# Reshaping a nanobody against a rhodanese-like protein

The starting design is a 120-residue nanobody that rests all three CDR loops and part of its framework against a rhodanese-like domain-containing protein from Pseudonocardiaceae. All structures and binding outcomes here are computed by a model, and none is measured in an experiment.

Target sequence: MQVKEIDVDGFASARDGFEVLDVRSPEEFASGHVPGAVNVPLPGLGAVAGRFAGQRVFVICQSGGRSATAARTLTAAGADATSVAGGTAGWLESGRRVDTGL

Starting nanobody: QVQLQESGGGLVQPGGSLRLSCAASGFNESDLSLYWVRQAPEKGLEWVSTIMVPVNITYYKDSVKGRFTVSRDNAKNTLYLQMNSLKPEDAAQYYCATRELFRLRRTVYRGQGTQVTVSS

Structure prediction before any mutation:
Amino acid sequence: MQVKEIDVDGFASARDGFEVLDVRSPEEFASGHVPGAVNVPLPGLGAVAGRFAGQRVFVICQSGGRSATAARTLTAAGADATSVAGGTAGWLESGRRVDTGL
Amino acid sequence: QVQLQESGGGLVQPGGSLRLSCAASGFNESDLSLYWVRQAPEKGLEWVSTIMVPVNITYYKDSVKGRFTVSRDNAKNTLYLQMNSLKPEDAAQYYCATRELFRLRRTVYRGQGTQVTVSS
Repeated sequence: MQVKEIDVDGFASARDGFEVLDVRSPEEFASGHVPGAVNVPLPGLGAVAGRFAGQRVFVICQSGGRSATAARTLTAAGADATSVAGGTAGWLESGRRVDTGL
Repeated sequence: QVQLQESGGGLVQPGGSLRLSCAASGFNESDLSLYWVRQAPEKGLEWVSTIMVPVNITYYKDSVKGRFTVSRDNAKNTLYLQMNSLKPEDAAQYYCATRELFRLRRTVYRGQGTQVTVSS
């Protein structure tokens, strides 16, 4: 199953109105994350993936690997999931703001 | 409505132990995680640990790993934080918190907190 993918600039333009799932650890998330993202750490994603069925969601991790895995899990559960290539690292390199904490 | 109430704080000597409790009500199935956070004087909120519901996968800040254990009593909707080998840097007001997954709510819910003091 091929994973839908978007680069950081495309993600920034397309994200409004959709959930952004950050699949990194809570510690990584707390240290800096895309504004409005919700932390759903990858090890627990399978248990809750069905809650996103029928929804368009973006999935982000640190550099793109974990979010591609997460997007496959979400797609199998019925979500319209797109992985953000370059991840939070790419977001920061593009000069965009992050929030900290929960 | 989600309501959280922390208890179990107190004064201990370095190396001592405390068990914090968080009574949760109004928590629904769409809430993904329960958190322990802490705040020391003149500092921001610091994440300490997470437990993902319902699978009970746990995560810890590196500085507390091996010393703190988070657990949940599913029947009582109660979250616990067992804190062992306490250090002066662990002294803080401790809060349990939750955040809803869906955009219907954007705020972190937390209780009033419970104070942990570590002094010789």

Numbering is sequential along each chain and follows no antibody scheme. The binder's CDR2 residues T50, M52, V55, I57 and Y59 cover a proline-rich patch formed by target P26, P41, P43, G44 and A47, while binder W47 lies against target P26 and E27. Binder Y35, V37, R99 and V108 gather around L102, the target's last residue.

Each variant is made from and compared with the template, meaning the best design so far.

## 1. R99->L

The CDR3 swap R99->L is predicted to be helpful. The arginine lay against target L102 and hydrogen-bonded to its backbone, whereas the leucine finds no lasting partner. Binder R106 takes over the hydrogen bond and also meets target G36, while binder V108 leaves target L102. The benefit may therefore come from a rearranged loop. This variant becomes the template.

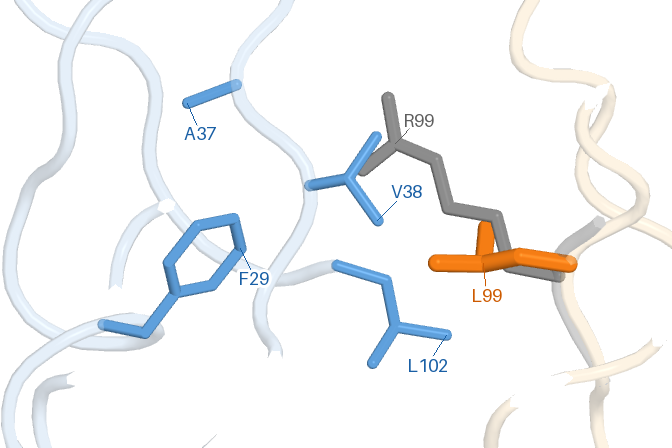
R99->L, with the old side chain in gray, the new one in orange, and target F29, A37, V38 and L102 in blue. Only one of the repeated predictions is pictured each time, with dashes for its possible hydrogen bonds; only those that persist from model to model count as bonds in the text.

## 2. Y59->V and L104->A

Combining Y59->V in CDR2 with L104->A in CDR3 makes predicted binding far weaker. In the template, Y59 covers target P26 and P41, and L104 covers target G17, F18 and E19. The variant cannot be placed reliably on the target. Shrinking both side chains plausibly removes useful packing, but this variant cannot separate their effects. Neither swap is kept.

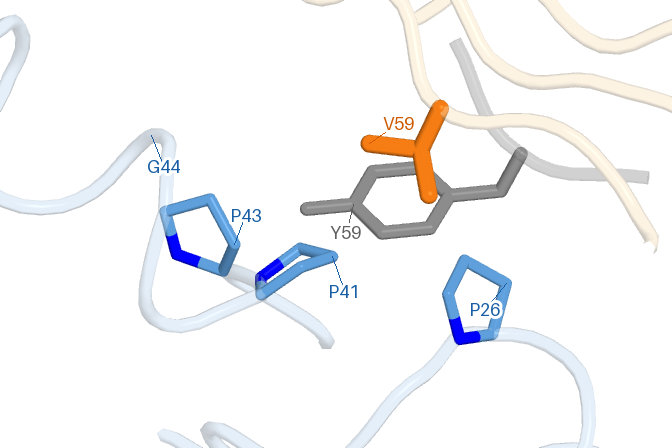
Y59->V with target P26, P41, P43 and G44.

## 3. L101->I

With L101->I in CDR3, computed binding stays about level. Both side chains rest on target V38, which suggests that this nonpolar contact tolerates either branching pattern. The template keeps L101.

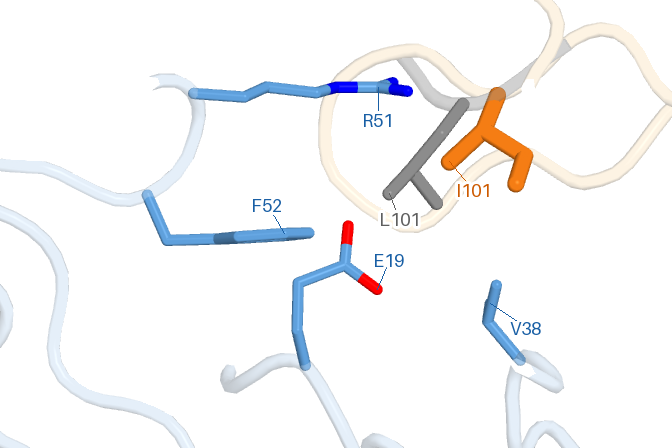
L101->I with target E19, V38, R51 and F52.

## 4. L104->F

L104->F is predicted to be harmless. The ring keeps leucine's contacts with target G17 and E19 and trades target F18 for Q55. There seems to be room for a larger side chain but no reward for it, so L104 stays.

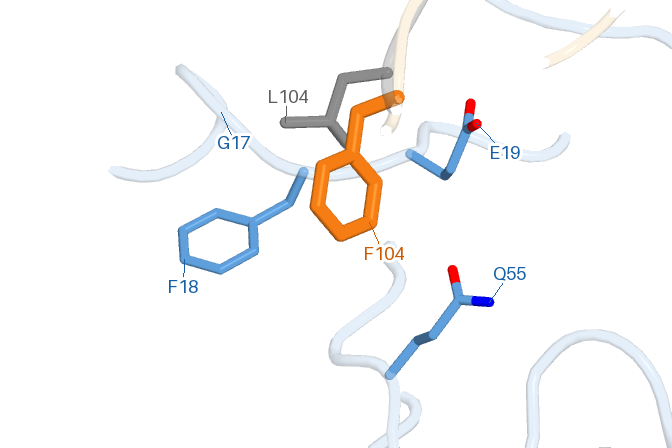
L104->F with target G17, F18, E19 and Q55.

## 5. Y59->A

The Y59->A variant is a poorer predicted binder. Tyrosine spans target P26 and P41, while alanine reaches only P26. Aromatic rings stack well against prolines, and losing that broad contact probably explains the decline. Y59 is retained.

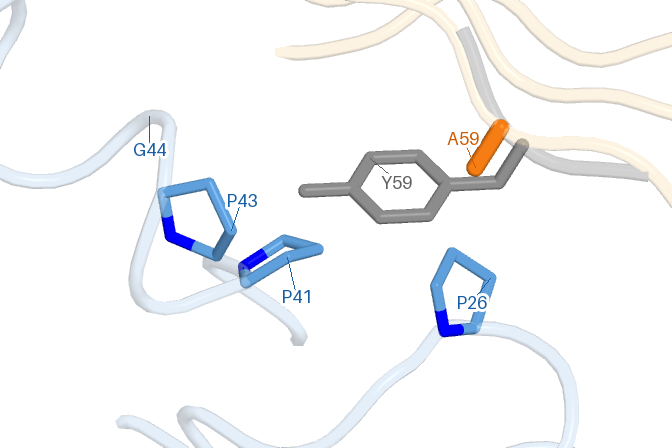
Y59->A with target P26, P41, P43 and G44.

## 6. I57->V

With I57->V in CDR2, computed binding goes down. Isoleucine touches target P43, but valine, a carbon smaller, makes no consistent contact. Binder L32 also loses target V48, although binder D31 gains a backbone hydrogen bond to target R51. Isoleucine's extra reach appears to matter, and the template keeps it.

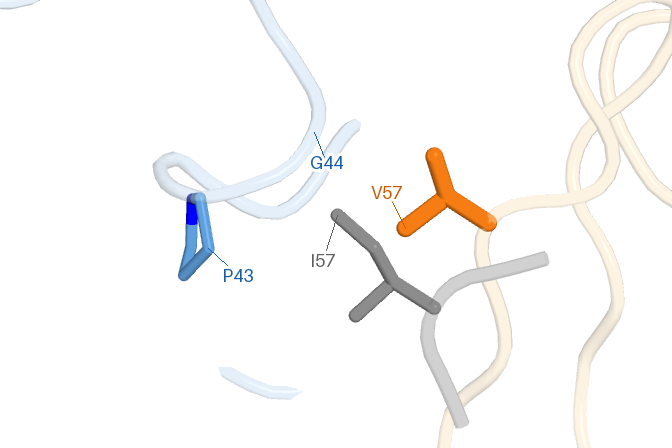
I57->V with target P43 and G44.

## 7. Y59->K and L104->F

Together, Y59->K and L104->F are predicted to be very harmful. No trustworthy model of the complex emerges, so the new contacts are unknown. Because L104->F alone changed little on this template, suspicion falls on the lysine. A flexible, charged chain is probably a poor substitute for a ring lying across target P26 and P41. Both swaps are set aside.

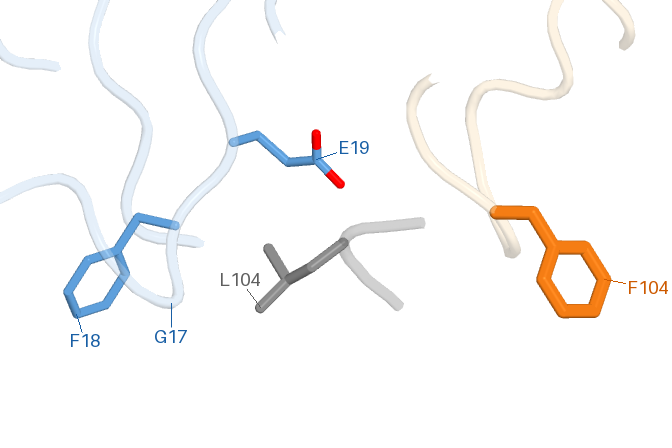
L104->F, with the variant laid onto the earlier design's pose, beside target G17, F18 and E19.

## 8. L32->R

The CDR1 swap L32->R leaves predicted binding essentially unchanged. Leucine's contacts with target V48 and R51 disappear, and arginine settles on nothing. Elsewhere, binder D31 forms a salt bridge with target R51, and binder F102 meets target R51 and F52. Meanwhile binder W47, T50 and I57 lose target A30, P26 and P43, respectively. These gains and losses may roughly cancel. L32 stays.

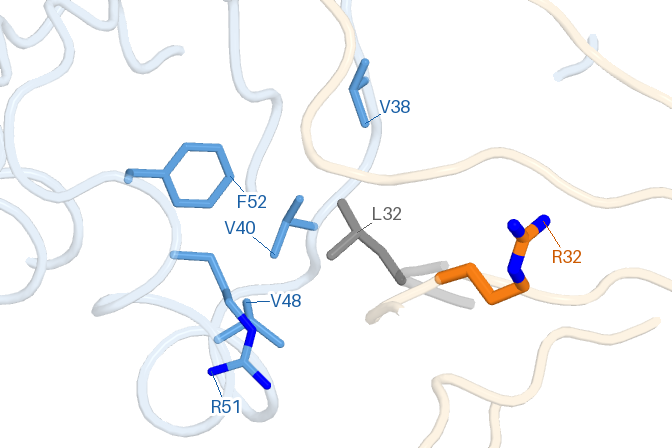
L32->R with target V38, V40, V48, R51 and F52.

## 9. L104->M

L104->M gives neither a better nor a poorer predicted binder. Methionine holds on to target G17 and F18 but loses E19. Like the phenylalanine result, this suggests that several sizeable nonpolar side chains can serve here. The template is unchanged.

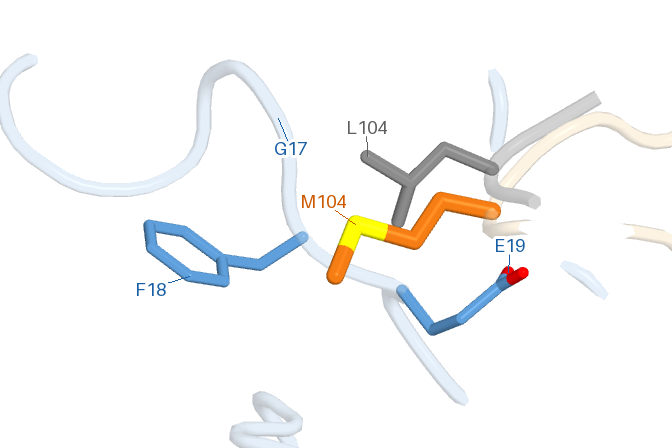
L104->M with target G17, F18 and E19.

## 10. V55->T

With V55->T in CDR2, predicted binding is stronger. Valine sat against target A47, while threonine only grazes target G44 and A47. The neighbouring binder P54 now rests on A47, and binder D31 gains a backbone hydrogen bond to target R51. Exchanging a methyl for a hydroxyl may let the loop seat more favorably. T55 joins L99 in the template.

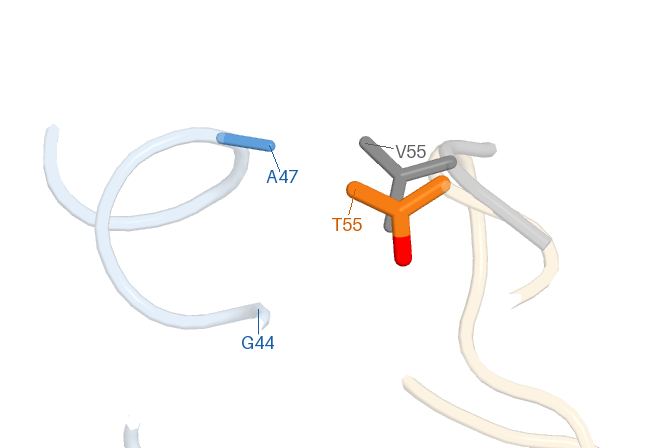
V55->T with target G44 and A47.

## 11. L32->F

L32->F sends computed binding sharply down. Leucine leaned on target R51, but phenylalanine has no stable contact. Binder D31 trades its backbone hydrogen bond to R51 for a salt bridge, and binder F102 gains target R51 and F52. Binder R106 also loses its hydrogen bond to the backbone of target L102. Arginine gave up the local packing without penalty on the earlier template, so the wider disturbance may be what matters here. The swap is dropped.

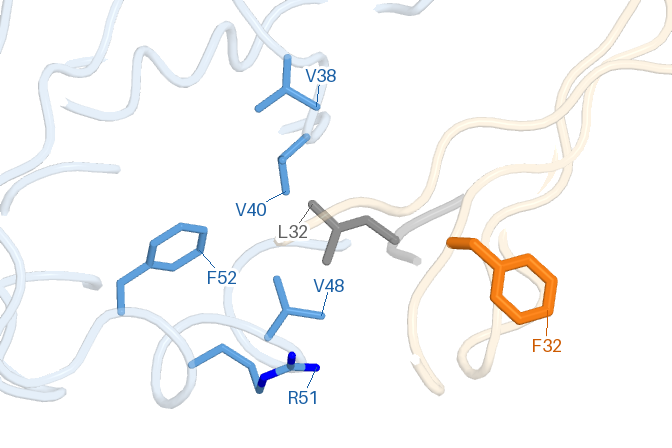
L32->F with target V38, V40, V48, R51 and F52.

## 12. T55->L

T55->L is predicted to be harmful. Leucine presses on target A47, which threonine only brushed, but binder D31 loses its backbone hydrogen bond to target R51. Both valine and leucine contact A47 directly and both trail threonine, so a small polar residue seems to suit this spot. T55 remains.

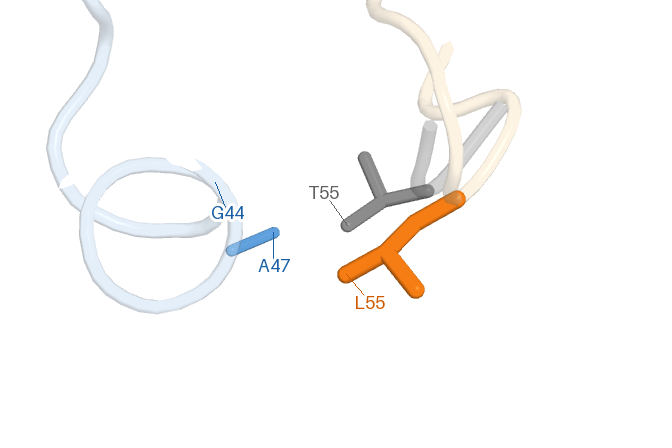
T55->L with target G44 and A47.

## 13. E29->Q

After E29->Q in CDR1, computed binding hardly moves. The glutamate made a backbone hydrogen bond to target R51, while glutamine has no persistent contact, and binder D31 loses its bond to R51 too. These bonds thus appear dispensable, which cautions against explaining other outcomes by the D31 bond alone. The template keeps E29.

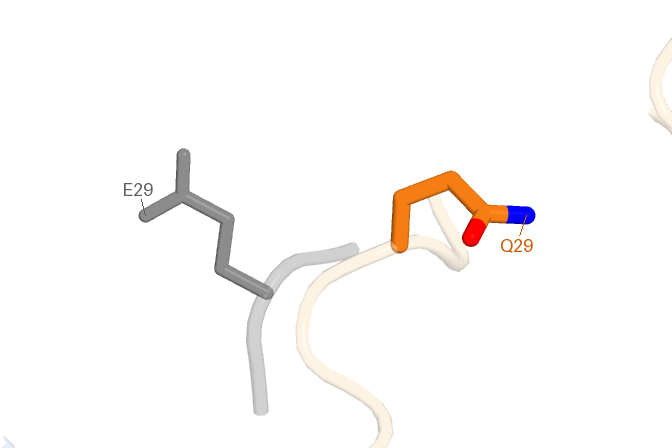
E29->Q, with the old binder laid onto the new pose and no target residue near enough to draw.

## 14. L32->Y

L32->Y yields a poorer predicted binder, though the drop is smaller than with phenylalanine. Tyrosine gives up leucine's contact with target R51, and binder D31 again switches from a backbone hydrogen bond to a salt bridge there. Binder K61 gains a salt bridge with target E27 and binder F102 reaches target V48, but binder M52 and P54 lose target G44 and A47, respectively. An aromatic ring at this position may shift how the nanobody sits. L32 is kept.

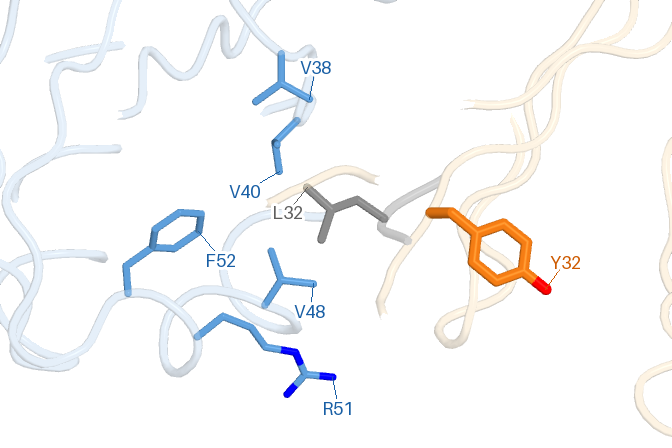
L32->Y with target V38, V40, V48, R51 and F52.

## 15. R106->N

The CDR3 swap R106->N makes predicted binding weaker. Arginine lies along target G36 and V38 and hydrogen-bonds to the backbone of target L102. The shorter asparagine instead bonds to the backbone of target G36 and A37. Binder V108 regains target L102, while binder D31 loses its bond to target R51. The new bonds apparently cannot replace arginine's reach and packing, so R106 stays.

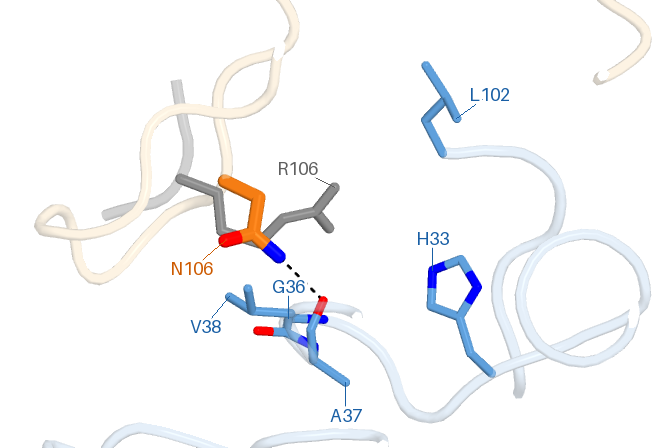
R106->N with target H33, G36, A37, V38 and L102.

## 16. S30->N and T50->V

With S30->N in CDR1 and T50->V in CDR2, computed binding goes up. Each position keeps its contact: N30 makes a backbone hydrogen bond to target R51, and V50 rests on target P26. Binder K61 gains a salt bridge with target E27, while binder M52 loses target G44. Valine may match the nonpolar proline better than threonine does, but neither swap is tested alone, so neither can take the credit. Both are carried forward.

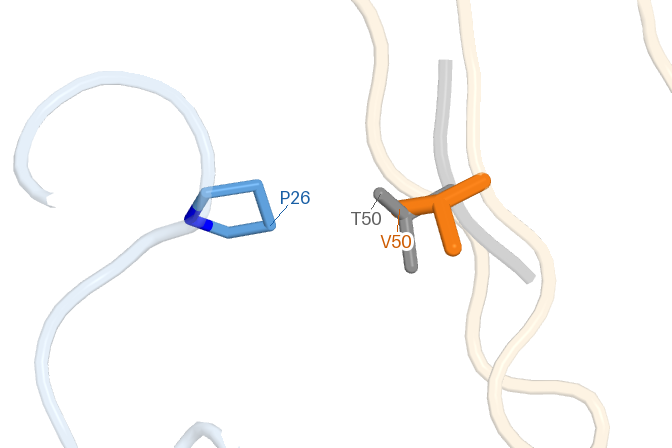
T50->V with target P26.

## The final design

The best design overall carries S30->N, T50->V, V55->T and R99->L. It is a far better predicted binder than the start, and its interface is modelled with confidence.

Final sequence: QVQLQESGGGLVQPGGSLRLSCAASGFNENDLSLYWVRQAPEKGLEWVSVIMVPTNITYYKDSVKGRFTVSRDNAKNTLYLQMNSLKPEDAAQYYCATLELFRLRRTVYRGQGTQVTVSS

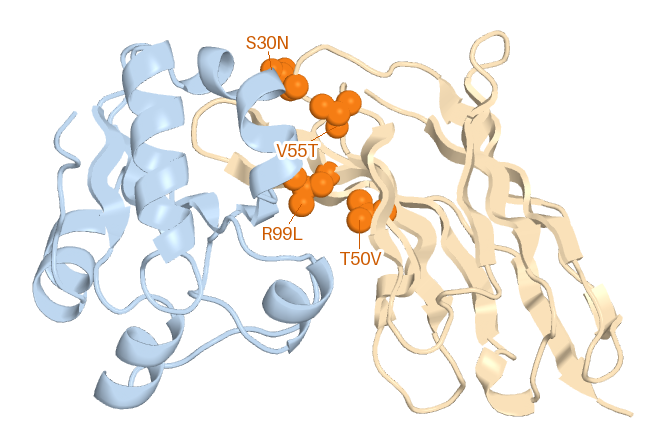
The whole final complex, with the target in pale blue, the binder in pale orange, and side chains that differ from the start as orange spheres.

## What this target wants

Over target P26, P41 and P43, the predictions favor broad nonpolar coverage: an aromatic ring at binder position 59 and isoleucine's reach at 57, alongside binder W47, V50 and M52. Beside target A47, they favor the small, polar threonine at binder position 55.

In CDR3, they favor leucine over arginine at 99 and a long arginine at 106 that reaches the backbone of target L102, a residue also held by binder Y35 and V37. Binder position 101 accepts leucine or isoleucine, and 104 accepts leucine, methionine or phenylalanine. The modelled interface is completed by CDR1, which meets target R51 through backbone hydrogen bonds and L32, and by binder K61 pairing with target E27.

The predictions argue against small or charged residues at binder position 59, shorter side chains at 57 or 106, leucine at 55, and aromatic rings at 32.